User: Here is a nanobody and its target, a thioredoxin from Bacteroidota. How does the starting design sit on it?

Target: MTQVTDSNYKEILSANAVCMFDFSATWCGPCKKLAPIVEEVAKEYEGRAFVGKVDVDDSPEFTDLVGVRNVPTVVFYKNGELQADRLIGASDKSALTAKLNALL

Starting nanobody: QVQLQESGGGLVQAGGSLRLSCAASGSLSPDLPRGWYRQAPGKQRELVAVIGKRATYYADSVKGRFTISRDNAKNTVYLQMDSLRPEDTAVYYCNALDLSPGPREYWGQGTQVTVSS

Expert: It has no reliably predicted position, so its contacts cannot be assigned. The structures are models, and computation, not experiment, decides whether a mutation strengthens, weakens or maintains binding. Residues are numbered sequentially along each chain, not by an antibody scheme. Each candidate is compared with the template, the best design so far.

User: The first candidate changes the binder's K to R at position 53 and A to W at position 55 in CDR2, with L to V at position 97 and L to R at position 99 in CDR3. How does it fare?

Expert: It ranks worse. Its placement is also uncertain, so no contact explains the drop.

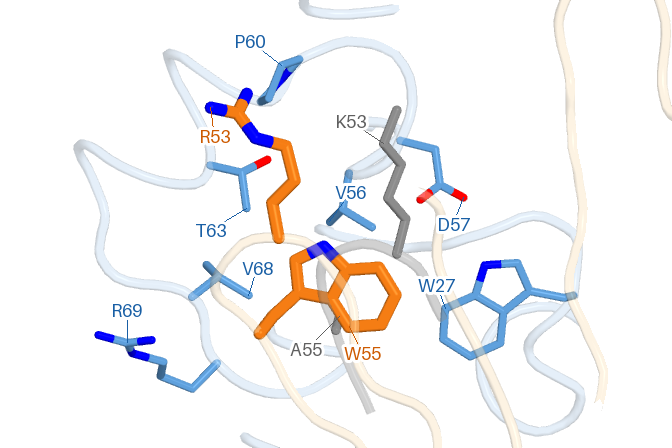
A55W and K53R with target W27, V56 and R69, showing old side chains in gray, new ones in orange and target residues in blue. Each close-up shows one of several predicted models, with close polar atoms joined by dashes; only those that persist from model to model count as bonds in the text.

User: What about P to L at position 33, in CDR1?

Expert: That ranks worse, with the pose still unresolved. Proline restricts the backbone, so removing it may loosen the loop.

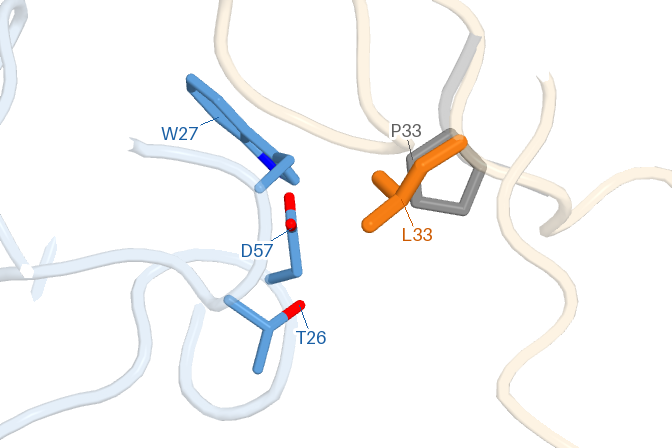
P33L with target T26, W27 and D57, the old binder overlaid on the new pose.

User: Take G to S at position 52, R to G at position 54, L to S at position 97 and L to Y at position 99.

Expert: The combination ranks worse. No dependable interface emerges, and the mutations cannot be judged separately.

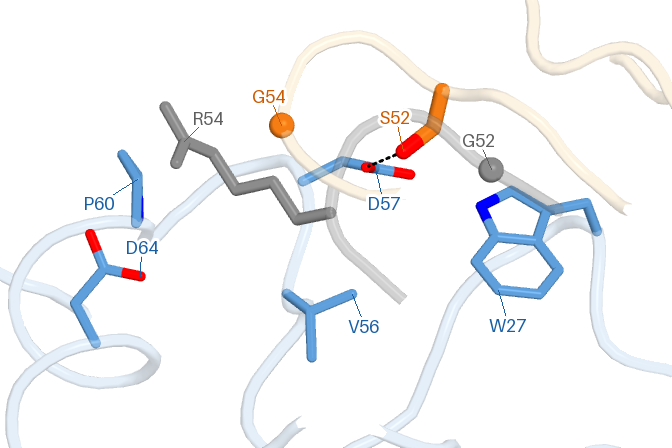
R54G and G52S with target W27, P60 and D64.

User: And V to W at position 50, in CDR2?

Expert: This candidate ranks worse. Tryptophan offers much more hydrophobic surface, but the model finds no convincing way to dock it.

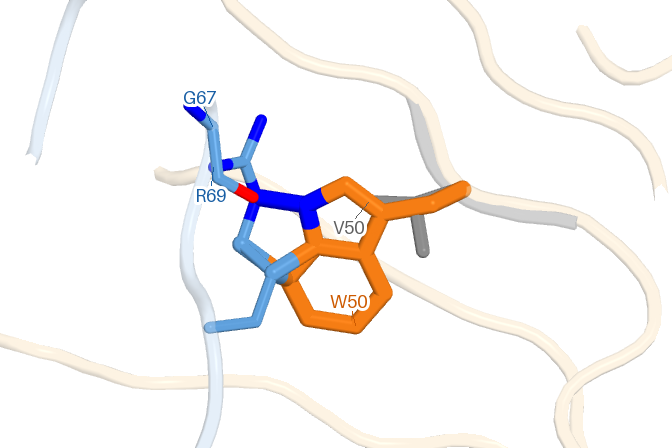
V50W with target G67 and R69, the old binder overlaid on the new pose.

User: How does R to Y at position 54 do alone?

Expert: Trading the positive charge for a ring ranks worse. Neither version has a settled pose to show why.

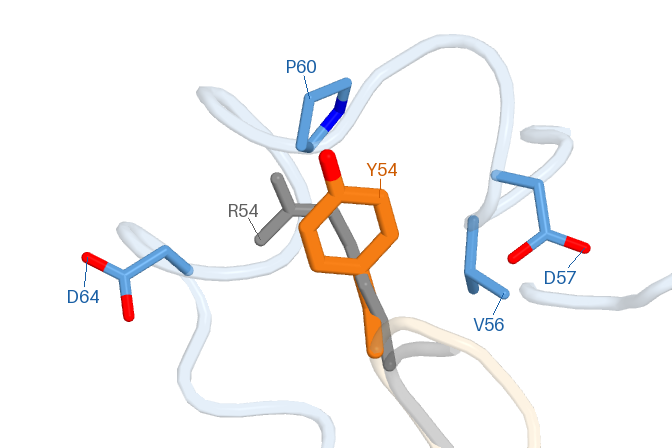
R54Y with target D57, P60 and D64.

User: And next door, K to Y at position 53?

Expert: It also ranks worse, and the binder's position remains unclear.

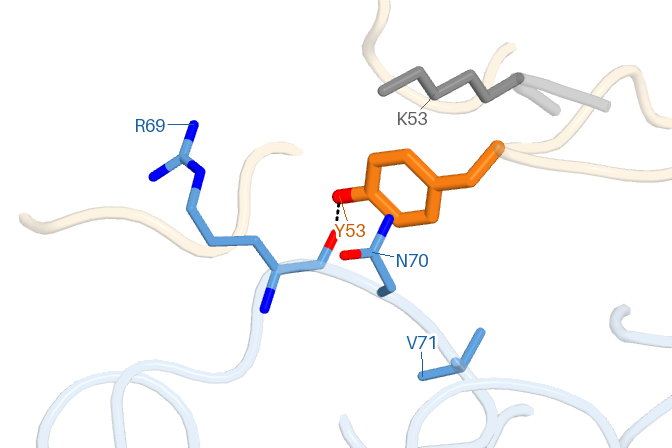
K53Y with target R69, N70 and V71, the old binder overlaid on the new pose.

User: Suppose we combine G to S at position 52, R to K at position 54, Y to D at position 58 and L to N at position 99.

Expert: The result ranks worse. Lysine keeps the charge at 54, but with other mutations present and no reliable pose, its own effect is unknown.

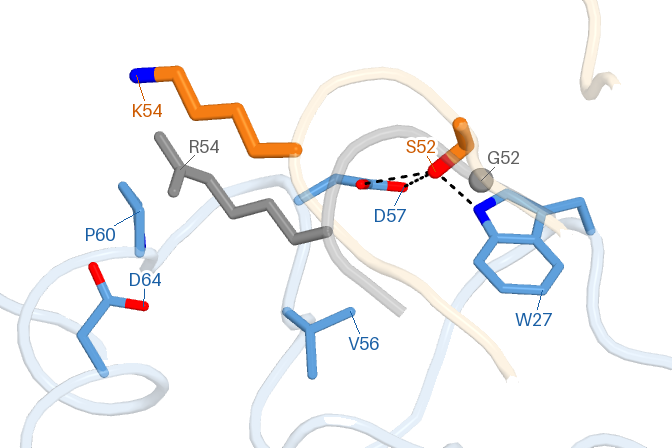
R54K and G52S with target D57, P60 and D64.

User: What happens with T to F at position 56, in CDR2?

Expert: It ranks better and becomes the template. A credible pose now appears: the binder's F56 rests against target R69 and N70, and its backbone hydrogen-bonds to the backbones of target R69 and V71. Threonine could make those bonds too, so the ring probably adds packing that holds this stretch against the target loop.

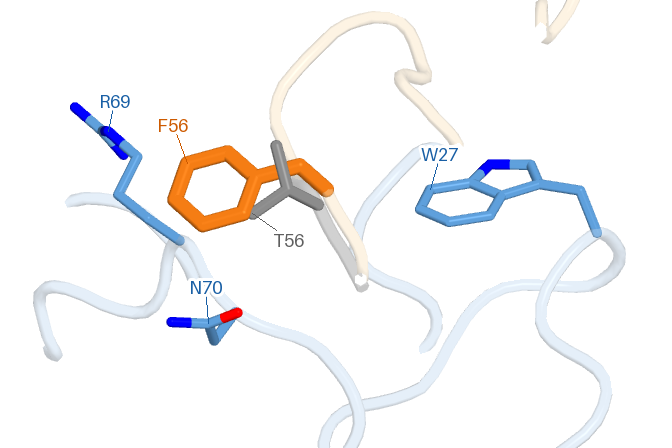
T56F with target W27, R69 and N70.

User: Next come P to K at position 33, K to Y at position 53, R to H at position 54 and A to F at position 55. What do the old residues touch?

Expert: The binder's P33 and A55 lie against target W27, K53 grazes target D57, and R54 meets target P60 and forms a salt bridge with target D64. The candidate ranks far worse and loses its defined pose. Giving up the salt bridge and crowding W27 are both plausible causes.

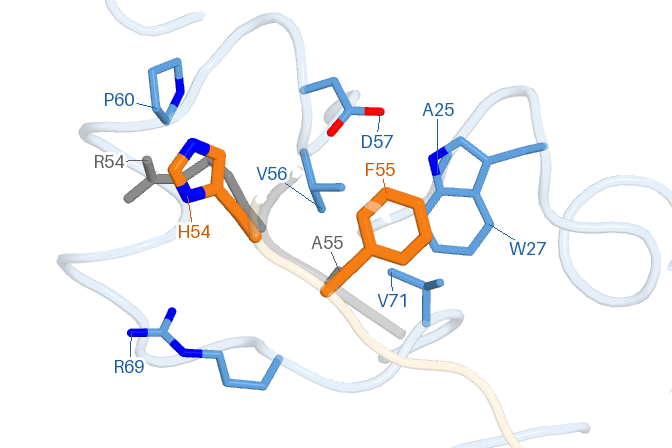
A55F and R54H with target W27, P60 and R69, the variant overlaid on the earlier design's pose.

User: What about just K to M at position 53?

Expert: The lysine only brushes target D57, yet methionine ranks worse and leaves the placement uncertain. A positive charge near that aspartate may help even without close contact, which would also fit the earlier result with tyrosine.

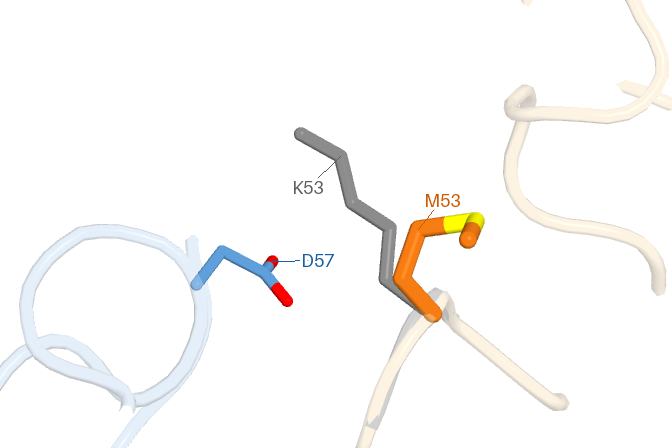
K53M with target D57.

User: Now try P to T at position 33, R to Y at position 54, A to S at position 55 and F to Y at position 56.

Expert: These positions cover target W27, P60, D64 and the loop around R69. The set ranks far worse, with no trustworthy pose. It removes the salt bridge and adds hydroxyls at packing positions, and either could be costly.

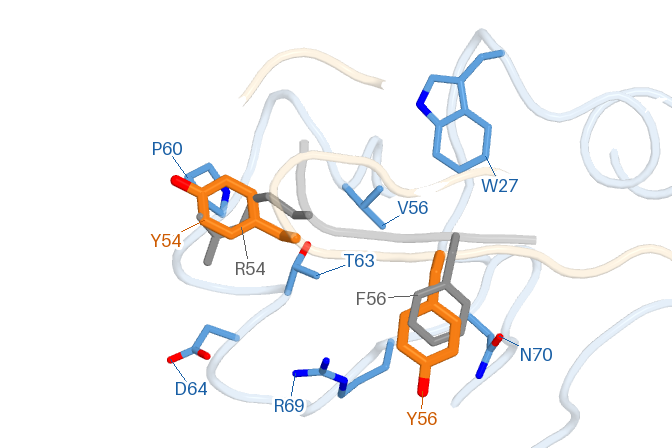
R54Y and F56Y with target P60, D64, R69 and N70.

User: How about R to Y at position 54, Y to R at position 57, Y to F at position 58 and L to G at position 99?

Expert: Besides R54's contacts with target P60 and D64, the binder's Y57 leans on target P30, while Y58 and L99 skim target N70 and T26 respectively. This ranks far worse, and the docking becomes unreliable. Losing R54 is again a suspect, though not an isolated one.

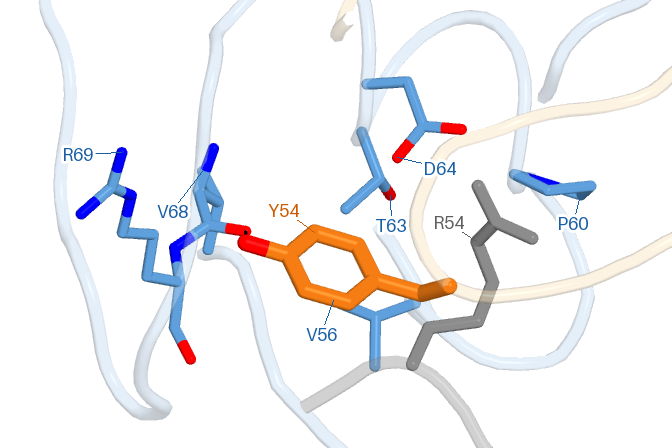
R54Y with target P60, T63 and D64.

User: And Y to V at position 57 by itself?

Expert: The tyrosine packs only against target P30. Valine ranks far better, giving a new template. The binder's V57 nestles among target W27, C28, P30 and V71, and its A55 now reaches target V71 too. A compact hydrophobic side chain probably fits where the long ring holds the surfaces apart. Valine also favors an extended backbone, which may support the neighboring hydrogen bonds.

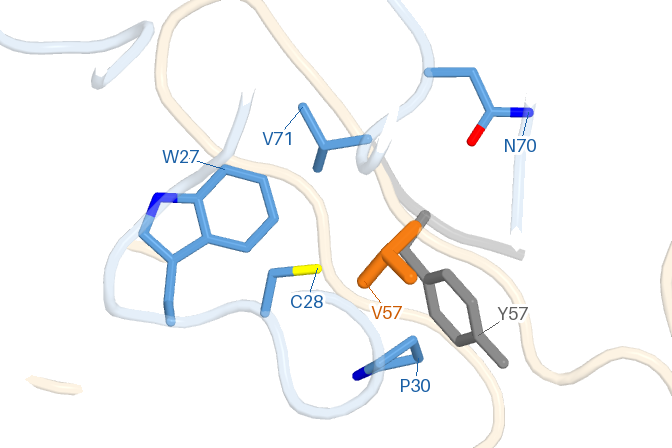
Y57V with target W27, C28, P30 and V71.

User: Consider G to I at position 52, R to N at position 54, A to Y at position 55 and L to Y at position 97.

Expert: In this template, G52 grazes target W27, L97 packs against it, and A55 touches target W27, R69 and V71. The binder's R54 meets target P60 and hydrogen-bonds through backbone to target R69. The candidate ranks far worse and has no clear pose. So much added bulk around W27 may not fit.

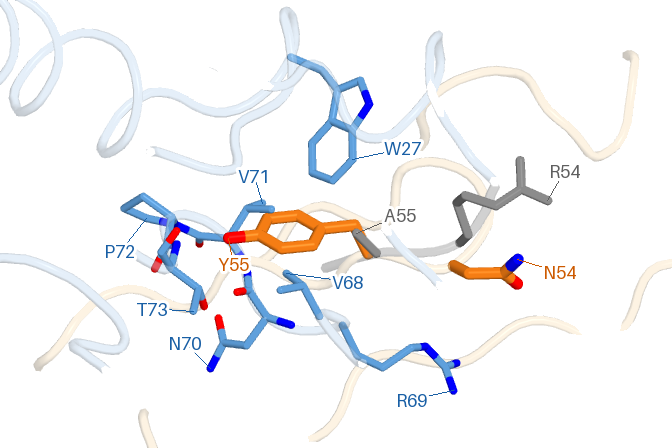
A55Y and R54N with target W27, R69 and V71, the variant overlaid on the earlier design's pose.

User: What of P to S at position 30, F to L at position 56, V to Y at position 57 and P to G at position 103?

Expert: Neither binder proline has a lasting target contact, whereas F56 lies along the target's R69 loop and V57 sits by target W27, C28, P30 and V71. Together the mutations rank far worse. L56 keeps the backbone bonds but loses the ring's packing, and Y57 reaches only target P30. The binder's L47 leaves target P30, and R54 and A55 lose their hold on target R69. Although L99 gains target T26 and W27, weakening both 56 and 57 likely outweighs that.

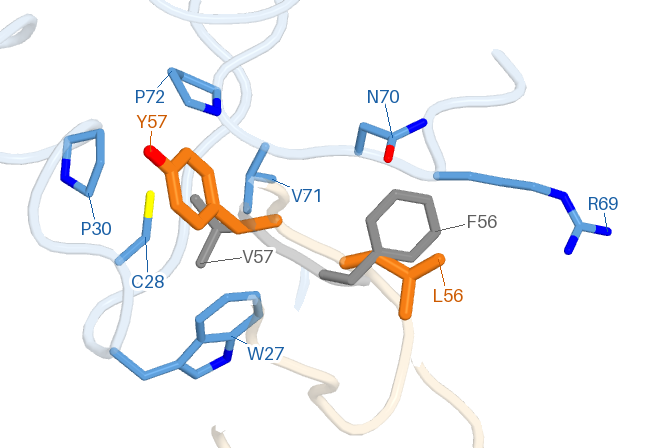
F56L and V57Y with target W27, P30, R69 and N70.

User: Another candidate has A to Q at position 55, Y to L at position 58, L to K at position 97 and S to G at position 100.

Expert: A55 touches target W27, R69 and V71, and L97 touches target W27, while Y58 and S100 have no steady partners. This one ranks better, and all four mutations enter the template. Q55 keeps alanine's contacts, extends to target V56 and T63, and hydrogen-bonds to the backbone of target V68. L58 just brushes target N70, K97 and G100 make no lasting contact, and R54 leaves target P60. Glutamine's reach and polar tip are the likeliest explanation, but no candidate isolates it.

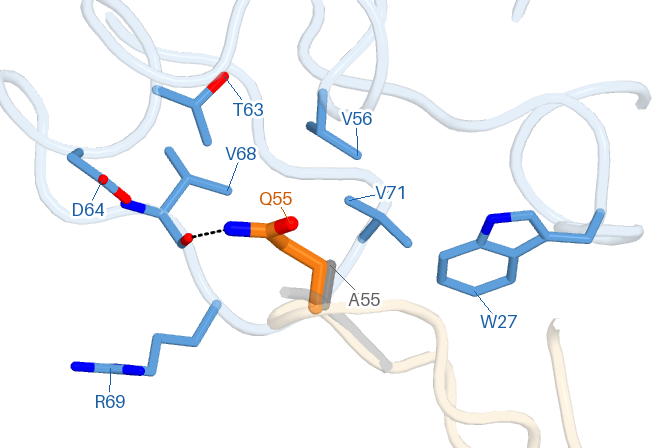
A55Q with target W27, V56, T63 and V68.

User: Then I to M at position 51, R to Y at position 54, Q to F at position 55 and F to A at position 56?

Expert: I51 is at the edge of target W27, R54 pairs with target D64, Q55 bonds to target V68, and F56 lines target R69 and N70. Replacing them ranks far worse, and the pose is no longer dependable. Removing a salt bridge, a side-chain hydrogen bond and the ring's packing at once probably strips the interface's core.

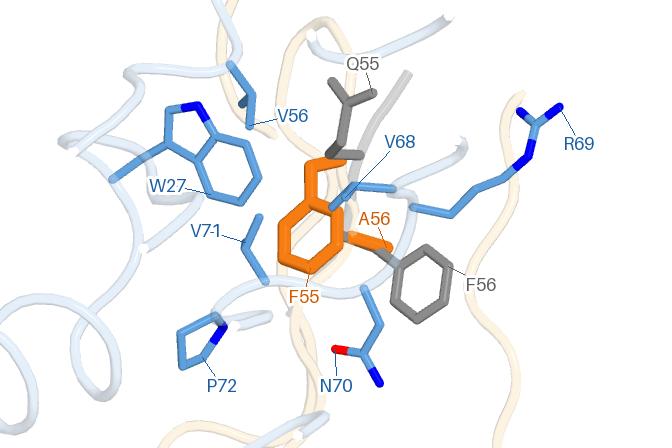
Q55F and F56A with target W27, V68, R69 and N70, the variant overlaid on the earlier design's pose.

User: What does Q to R at position 55 do?

Expert: Glutamine sits among target W27, V56, T63, R69 and V71 and bonds to V68. Arginine ranks far worse. It keeps that bond and adds a salt bridge to target D64, but loses target V71, while the binder's V57 loses target W27. The longer, charged side chain may disturb the close fit or compete with the binder's R54 for D64. An extra salt bridge need not improve predicted binding.

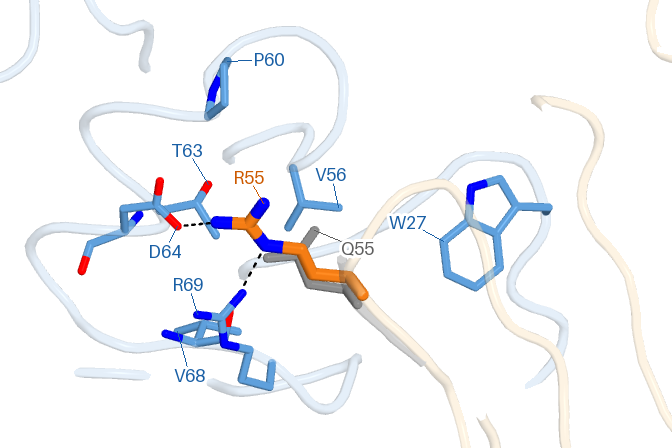
Q55R with target W27, T63, D64 and V68.

User: And G to S at position 52 on its own?

Expert: Glycine makes only glancing contact with target W27. Serine ranks worse, so the template stands. S52 and K97 now pack against target W27 and R54 against target D64, while L47 loses target P30. The contacts do not clearly explain the drop, though the loop may need glycine's backbone freedom.

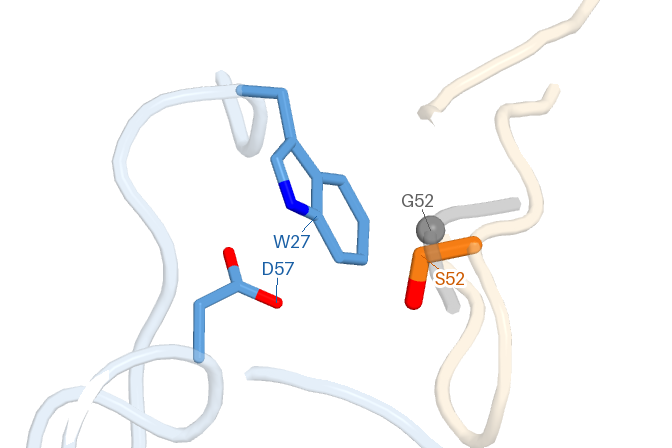
G52S with target W27 and D57.

User: Which design is best overall?

Expert: The one carrying Q55, F56, V57, L58, K97 and G100. It ranks far better than the start and has a confidently predicted interface.

Final nanobody: QVQLQESGGGLVQAGGSLRLSCAASGSLSPDLPRGWYRQAPGKQRELVAVIGKRQFVLADSVKGRFTISRDNAKNTVYLQMDSLRPEDTAVYYCNAKDLGPGPREYWGQGTQVTVSS

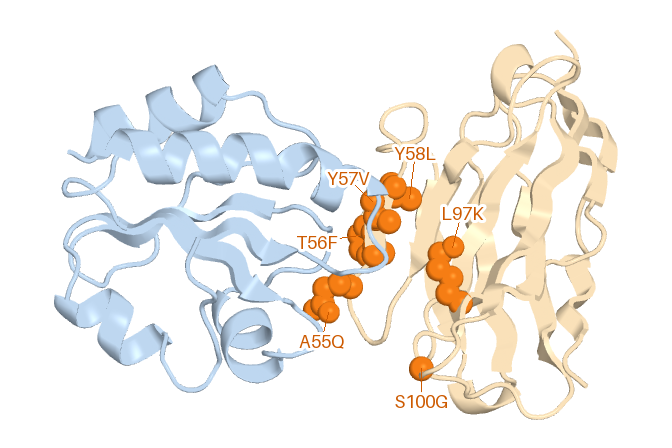
The final complex, with the target in pale blue, the binder in pale orange and side chains that differ from the start as orange spheres.

User: So what does this target want from a binder?

Expert: The predictions favor a CDR2 that pairs backbone to backbone with target R69 and V71 while covering target W27. On the binder, they favor phenylalanine at 56 against target R69 and N70, and a compact hydrophobic valine at 57 against target W27, C28 and P30. Position 55 appears to suit a neutral glutamine that reaches the backbone of target V68, with arginine at 54 facing target D64. The binder's P33 and V50 complete the packing on target W27, and framework L47 covers target P30.

The predictions also favor keeping the binder's G52 and K53, despite their marginal contacts. They argue against tyrosine at 57, arginine at 55 and, less certainly because those mutations come in groups, aromatic rings at 55.